A histidine on one of the target's helices, flanked by isoleucines and a tryptophan, offers a hydrogen-bonding ring in a largely hydrophobic site. The target is a glutathione S-transferase C-terminal domain-containing protein from Gammaproteobacteria, and the binder is a 64-residue minibinder. Nothing here has been tested at the bench: all structures and effects on binding are computed.

Target sequence: MEWETRARYDESIFFVLTELEQGLWTNGKHRFALPEEHRVSDILPTATFEFNKAVSTLSHWFDGDRFVLGEQFTMADIILAHTLNWAESFEFVVPEKLLNYKNRMYAREACKRALAKAG

Starting binder: GESFSSEDRIKELMEEGKEAAIKNEPDEVEELVFLLLIAFSNPGEESYEVDAILRSFLSTITFR

Backbone model:
């Protein structure tokens, strides 16, 4: 039981940090972070396609209700919410149910304190 | 200290998070993980090193 919950937790973190994030990171690199001579604008539609595929995959097992692992809030929710906020900030299409979930995570008191400390 | 490198600040916050997790202070762990992500995991910068460090850190932090 406990190891199965830990396995689901690790799997969720891996999915977010690899499958979901990589399209956003590729987009950010080729729009902002890389020196102009190293940017490849033709990659941007592929980055969008890969993000859309990843968020569609997520939507098959998580409907945005409660928390990503079910009834209990975990660090996976923090990482997922941050990644969804990143996607929204970059104007990627995020399903409304996942945006509502992200907003609930960002409304948590711990997040408000973190935002205040980050300035 | 007045100013720290980003790496020094990240390490300090990670140590605080480890201590909070050991002490079973989940509200403090939650705040510290949000802070690490918001402040140091920014798309469009050299954040992949921070993400790797955060991924390792998060694999050691679980809710209890």
């Amino acid at each position: 039981m406990e190891w199965e919950t830990r396995a689901r937790y690790d799997e969720s973190i891996f999915f977010v940090l690899t499958e979901l994030e990589q399209g956003l990171w590729t987009n950010g690199k080729h729009r902002f972070a890389l020196p102009e001579e190293h940017r490849v604008s033709d990659i941007l539609p592929t980055a969008t396609f890969e993000f859309n595929k990843a968020v569609s995959t997520l939507s098959h097992w998580f409907d945005g209700d409660r928390f990503v692992l079910g009834e209990q809030f975990t660090m996976a929710d923090i990482i997922l919410a941050h990644t969804l906020n990143w996607a929204e900030s970059f104007e990627f299409v995020v399903p409304e149910k996942l945006l509502n979930y992200k907003n609930r995570m960002y409304a948590r008191e711990a997040c408000k304190r973190a935002l205040a400390k980050a300035g | 200290g007045e100013s720290f490198s980003s790496e020094d600040r990240i390490k300090e916050l990670m140590e605080e998070g480890k201590e909070a997790a050991i002490k079973n202070e989940p509200d403090e762990v939650e705040e510290l993980v949000f802070l690490l992500l918001i402040a140091f995991s920014n798309p469009g910068e050299e954040s992949y090193e921070v993400d790797a460090i955060l991924r390792s850190f998060l694999s050691t932090i679980t809710f209890r």

That histidine is H82, and it hydrogen-bonds to the backbone of the binder's L37 and S41. The binder's second helix lies along the target's I78, A114 and L115, the following loop reaches W86 and F90, and the third helix runs past W25, L17 and Y9. Each round mutates the current lead, initially the starting binder, and is compared with it.

Round 1, F34→L, comes out behind in the prediction. On the binder's second helix, the phenylalanine rests against the target's I78 and C111. With leucine the complex cannot be placed reliably, so any explanation is tentative, but the smaller side chain may underfill this spot.

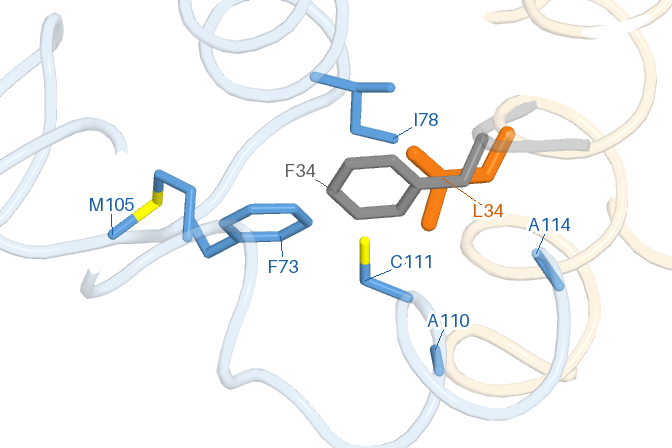
F34→L near the target's I78 and C111, with the old side chain gray, the new one orange and target residues blue. Throughout, dashed lines are the polar contacts of just the one model drawn; some don't hold up in repeat predictions, and the text doesn't count them.

With E45→K/D51→H in round 2, computed binding goes up, and this becomes the current lead. The binder's D51, on the third helix, holds a negative charge close to the target's E21. Histidine removes that repulsion, hydrogen-bonds to E21 and W25, and lies against W25. Loop position 45 makes little contact either way, so the histidine is the likelier cause, though it is not tested alone.

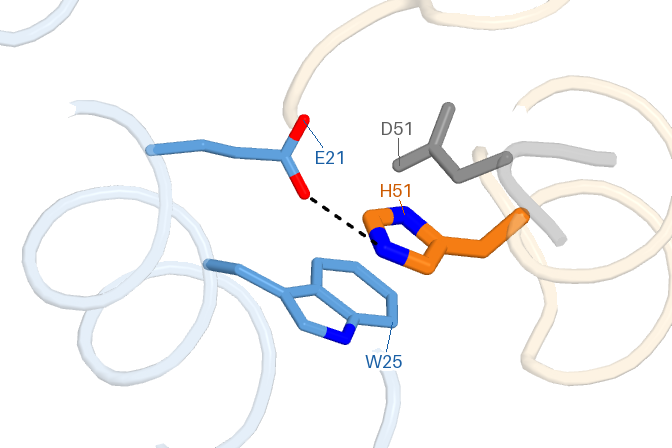
D51→H by the target's E21 and W25, with the old binder laid onto the new pose.

Round 3, P43→I/G44→V, is expected to reduce affinity. The binder's loop proline sits on the target's W86 and F90, whereas isoleucine finds no lasting partner. Valine reaches the target's W25 and other contacts form nearby, but the backbone hydrogen bonds to H82 vanish, suggesting a change in loop shape.

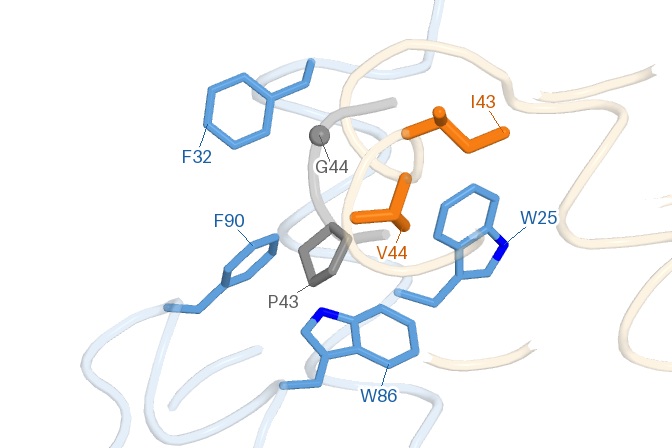
P43→I/G44→V with the target's W25, F32, W86 and F90.

Computed binding goes down with I38→M/S47→N in round 4. On the second helix, methionine keeps the isoleucine's contact with the target's L115 and adds Y106 and A114. Loop position 47 only grazes W25 before and after, while the binder's T62 leaves the target's Y9. The local contacts do not explain the decline.

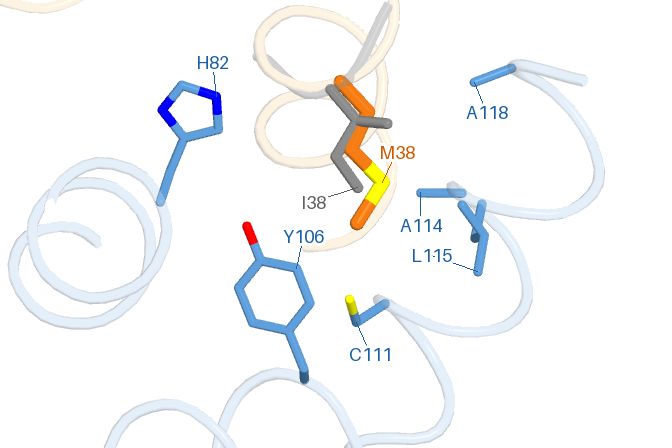
I38→M among the target's Y106, A114 and L115.

In round 5, S41→Q falls far behind in the prediction. The binder's serine makes a backbone hydrogen bond to the target's H82, but glutamine has no stable contact, and T62 again leaves Y9. Since the lost bond involves the backbone, the longer side chain probably disturbs how the loop sits.

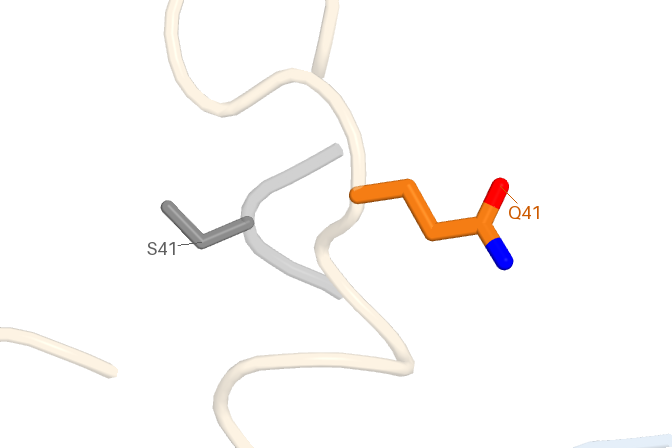
S41→Q, with the old binder laid onto the new pose and no target residue close enough to draw.

I38→E/Y48→N, round 6, is expected to reduce affinity. Glutamate stays against the target's L115 and hydrogen-bonds to Y106, but placing a charge among hydrophobic side chains may cost more than that bond returns. On the third helix, asparagine gives up the tyrosine's contact with the target's K29, and the binder's H51 loses its hydrogen bond to W25.

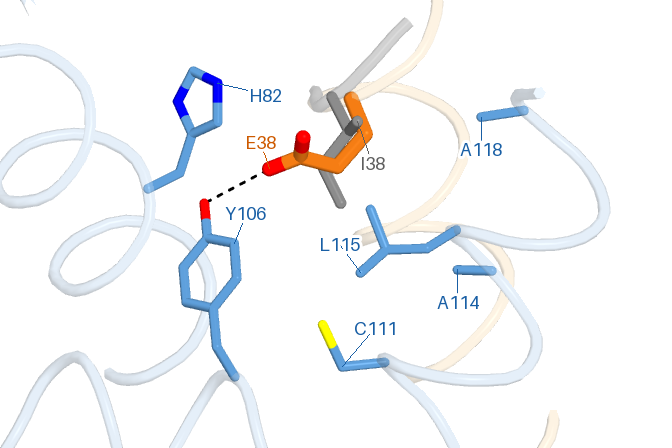
I38→E beside the target's Y106 and L115.

Round 7 brings D27→W/E30→M, and computed binding drops sharply. On the binder's second helix, D27 and E30 form salt bridges with the target's R113 and R108 respectively, and E30 also lies against F73, I78 and A110. The variant has no dependable modelled position, plausibly because neutral side chains cannot pair with those arginines.

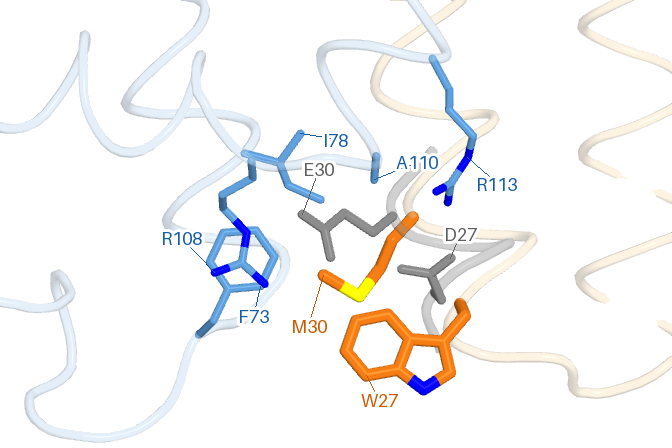
D27→W/E30→M near the target's R108, A110 and R113.

Y48→T comes out ahead in the prediction in round 8 and becomes the current lead. The binder's tyrosine leans on the target's K29, while threonine settles against W25. Its short, branched side chain may fit the tryptophan more snugly, offering a methyl group that the earlier asparagine lacks.

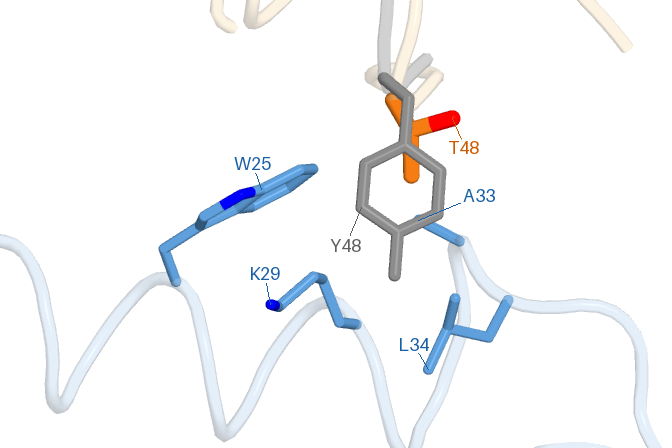
Y48→T near the target's W25 and K29.

For R55→K/R64→L in round 9, computed binding goes down. On the third helix, lysine preserves the arginine's salt bridge with the target's E21 and adds contact with L17. The binder's terminal R64 only brushes the target's R6, yet in this variant its neighbours T62 and F63 lose backbone hydrogen bonds to Y9 and R6. A loosened tail may be the cost.

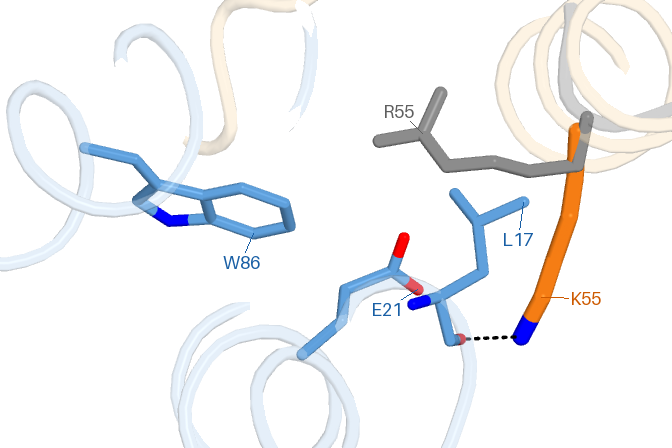
R55→K with the target's L17, E21 and W86.

Round 10, L37→I/R64→N, is expected to reduce affinity greatly. Isoleucine touches the target's I78 and I79 as well as H82, but lacks the leucine's backbone hydrogen bond to H82. Asparagine at the tail holds no contact, and the binder's R55 loses its salt bridge with E21. Branching close to the backbone may shift the second helix, though either mutation could be responsible.

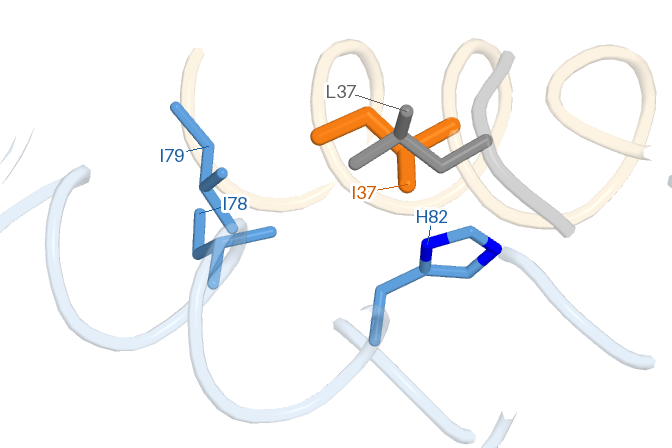
L37→I against the target's I78, I79 and H82.

I38→Q/R55→M lands far behind in the prediction in round 11. Glutamine keeps the target's L115 but loses Y106, which isoleucine touches in the current lead. Methionine trades the salt bridge with the target's E21 for contact with L17, and the binder's S41 lets go of H82. The lost charge pair and a polar group in a hydrophobic spot could both contribute.

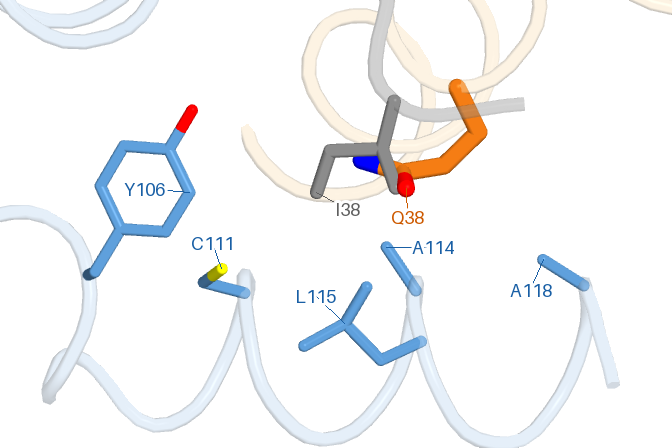
I38→Q near the target's Y106 and L115.

With V33→L in round 12, computed binding falls steeply. This second-helix valine touches the target's I78, and leucine also reaches M75, but the whole binder shifts. Its L35, S41 and P43 lose their hold on the target's A118, H82 and W86 respectively, although F34 finds new partners. The larger side chain seems to act as a wedge.

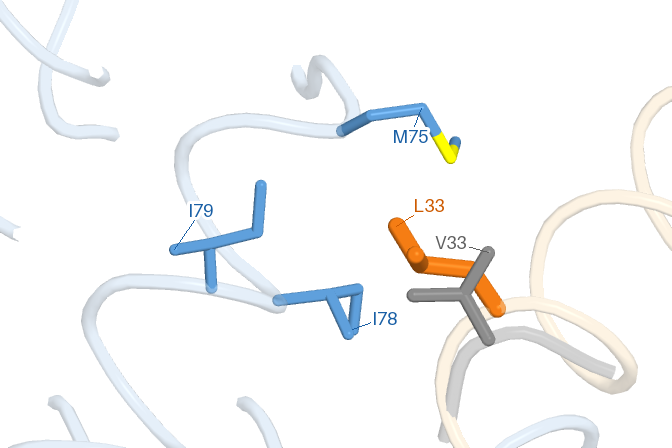
V33→L with the target's M75, I78 and I79.

L37→Y, in round 13, is expected to reduce affinity substantially. Tyrosine retains the packing and backbone hydrogen bond with the target's H82 and adds I79. Farther away, the binder's T62 and F63 lose their backbone hydrogen bonds to Y9 and R6, so the bulky ring may nudge the third helix out of place.

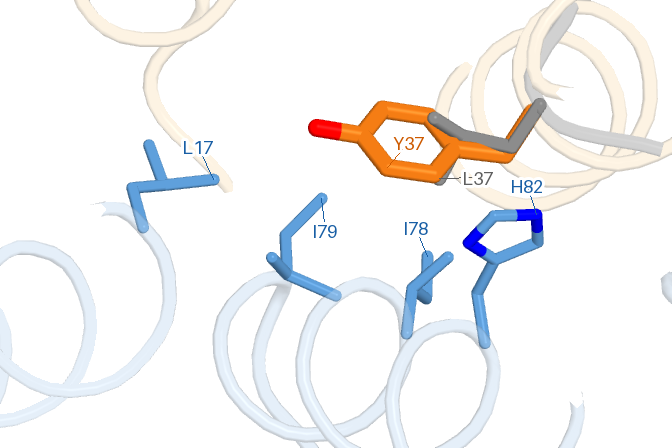
L37→Y among the target's L17, I78, I79 and H82.

Round 14, E30→K/E31→L, comes out far behind in the prediction. The binder's E30 pairs with the target's R108, and E31 pairs with R113 and K117 while lying across A110 and A114. No trustworthy complex emerges for the variant. Reversing one charge and removing the other probably leaves this basic patch without suitable partners.

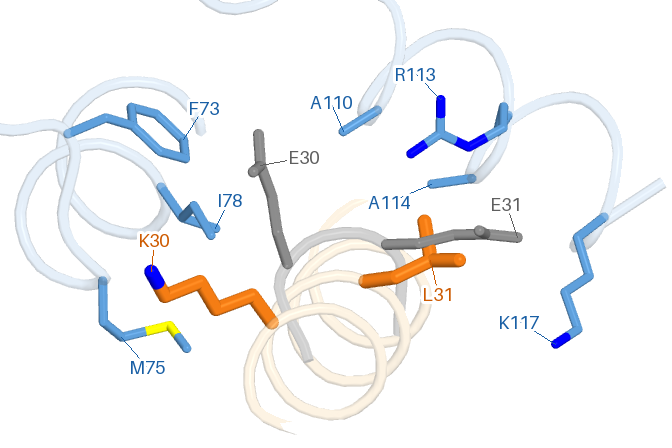
E30→K/E31→L near the target's A110, R113 and K117.

Computed binding goes down markedly with G44→Y/S47→Y in round 15. These small loop residues scarcely meet the target, whereas Y44 reaches its F32 and F90 and Y47 reaches its W25. However, the binder's S41, T48 and H51 lose their interactions with H82, W25 and E21 respectively. The large rings appear to displace more useful contacts than they add.

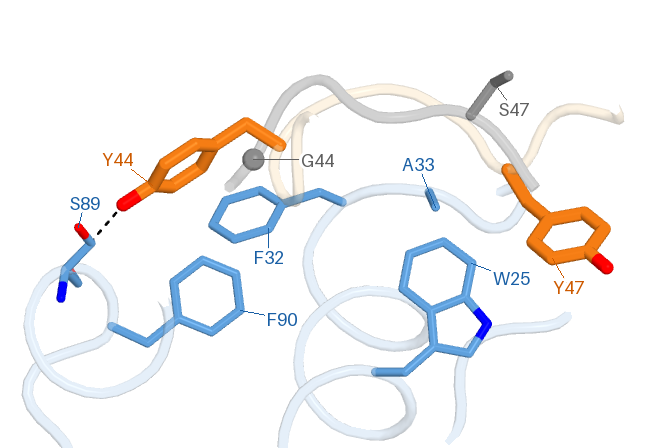
G44→Y/S47→Y with the target's W25, F32 and F90.

G44→V/T62→A, round 16, is expected to enhance affinity and becomes the current lead. Valine rests on the target's F32, which glycine only skims. At the end of the third helix, alanine gives up the threonine's packing on the target's Y9 and M75 but keeps the backbone hydrogen bond to Y9. Neither mutation is isolated, but valine's presence here points to the proline replacement as the likelier problem in round 3.

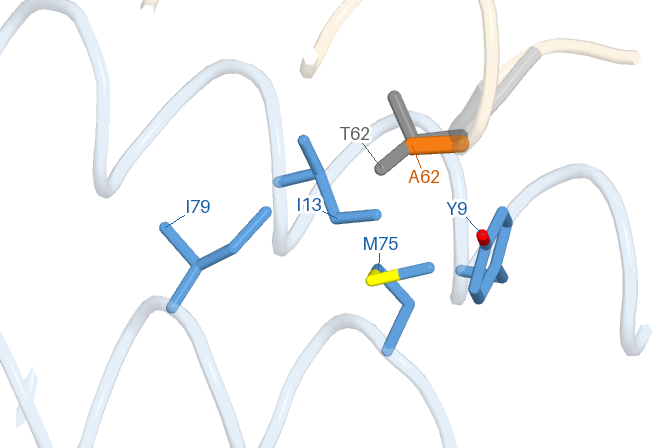
T62→A near the target's Y9, I13 and M75.

The best design overall carries G44→V/E45→K/Y48→T/D51→H/T62→A. It comes out far ahead of the start in the prediction, with a confidently modelled interface.

Final binder: GESFSSEDRIKELMEEGKEAAIKNEPDEVEELVFLLLIAFSNPVKESTEVHAILRSFLSTIAFR

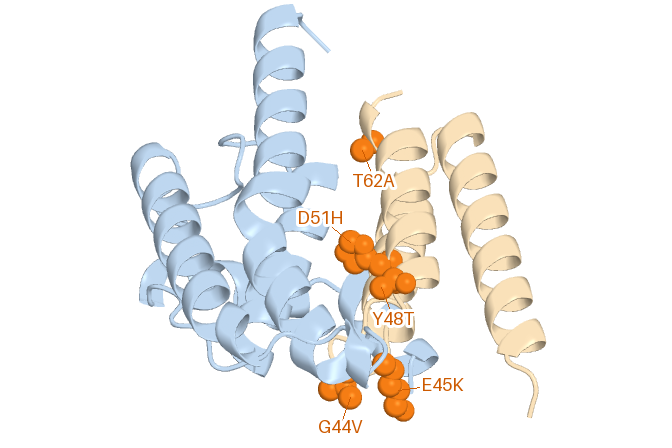
The final complex, with the target pale blue, the binder pale orange and side chains that differ from the start as orange spheres.

The predictions favor a binder whose second helix fits closely: V33 and F34 on the target's I78, L37 on H82, and I38 on L115. Acidic side chains at binder positions 27, 30 and 31 suit the target's R108, R113 and K117. In the loop, S41 keeps the backbone bonded to H82, P43 covers W86 and F90, and a modest hydrophobic residue at 44 can meet F32.

On the binder's third helix, the predictions favor threonine at 48 against the target's W25, a histidine at 51 that hydrogen-bonds to E21, and arginine at 55 to pair with the same glutamate. The tail's backbone should stay within reach of the target's Y9 and R6. Avoid an acid beside E21, loss of the acids facing the basic patch, extra bulk at binder positions 33, 37 and 41, and large rings added together in the loop. Added contacts often accompany weaker computed binding here, especially when backbone hydrogen bonds to the target are lost in exchange.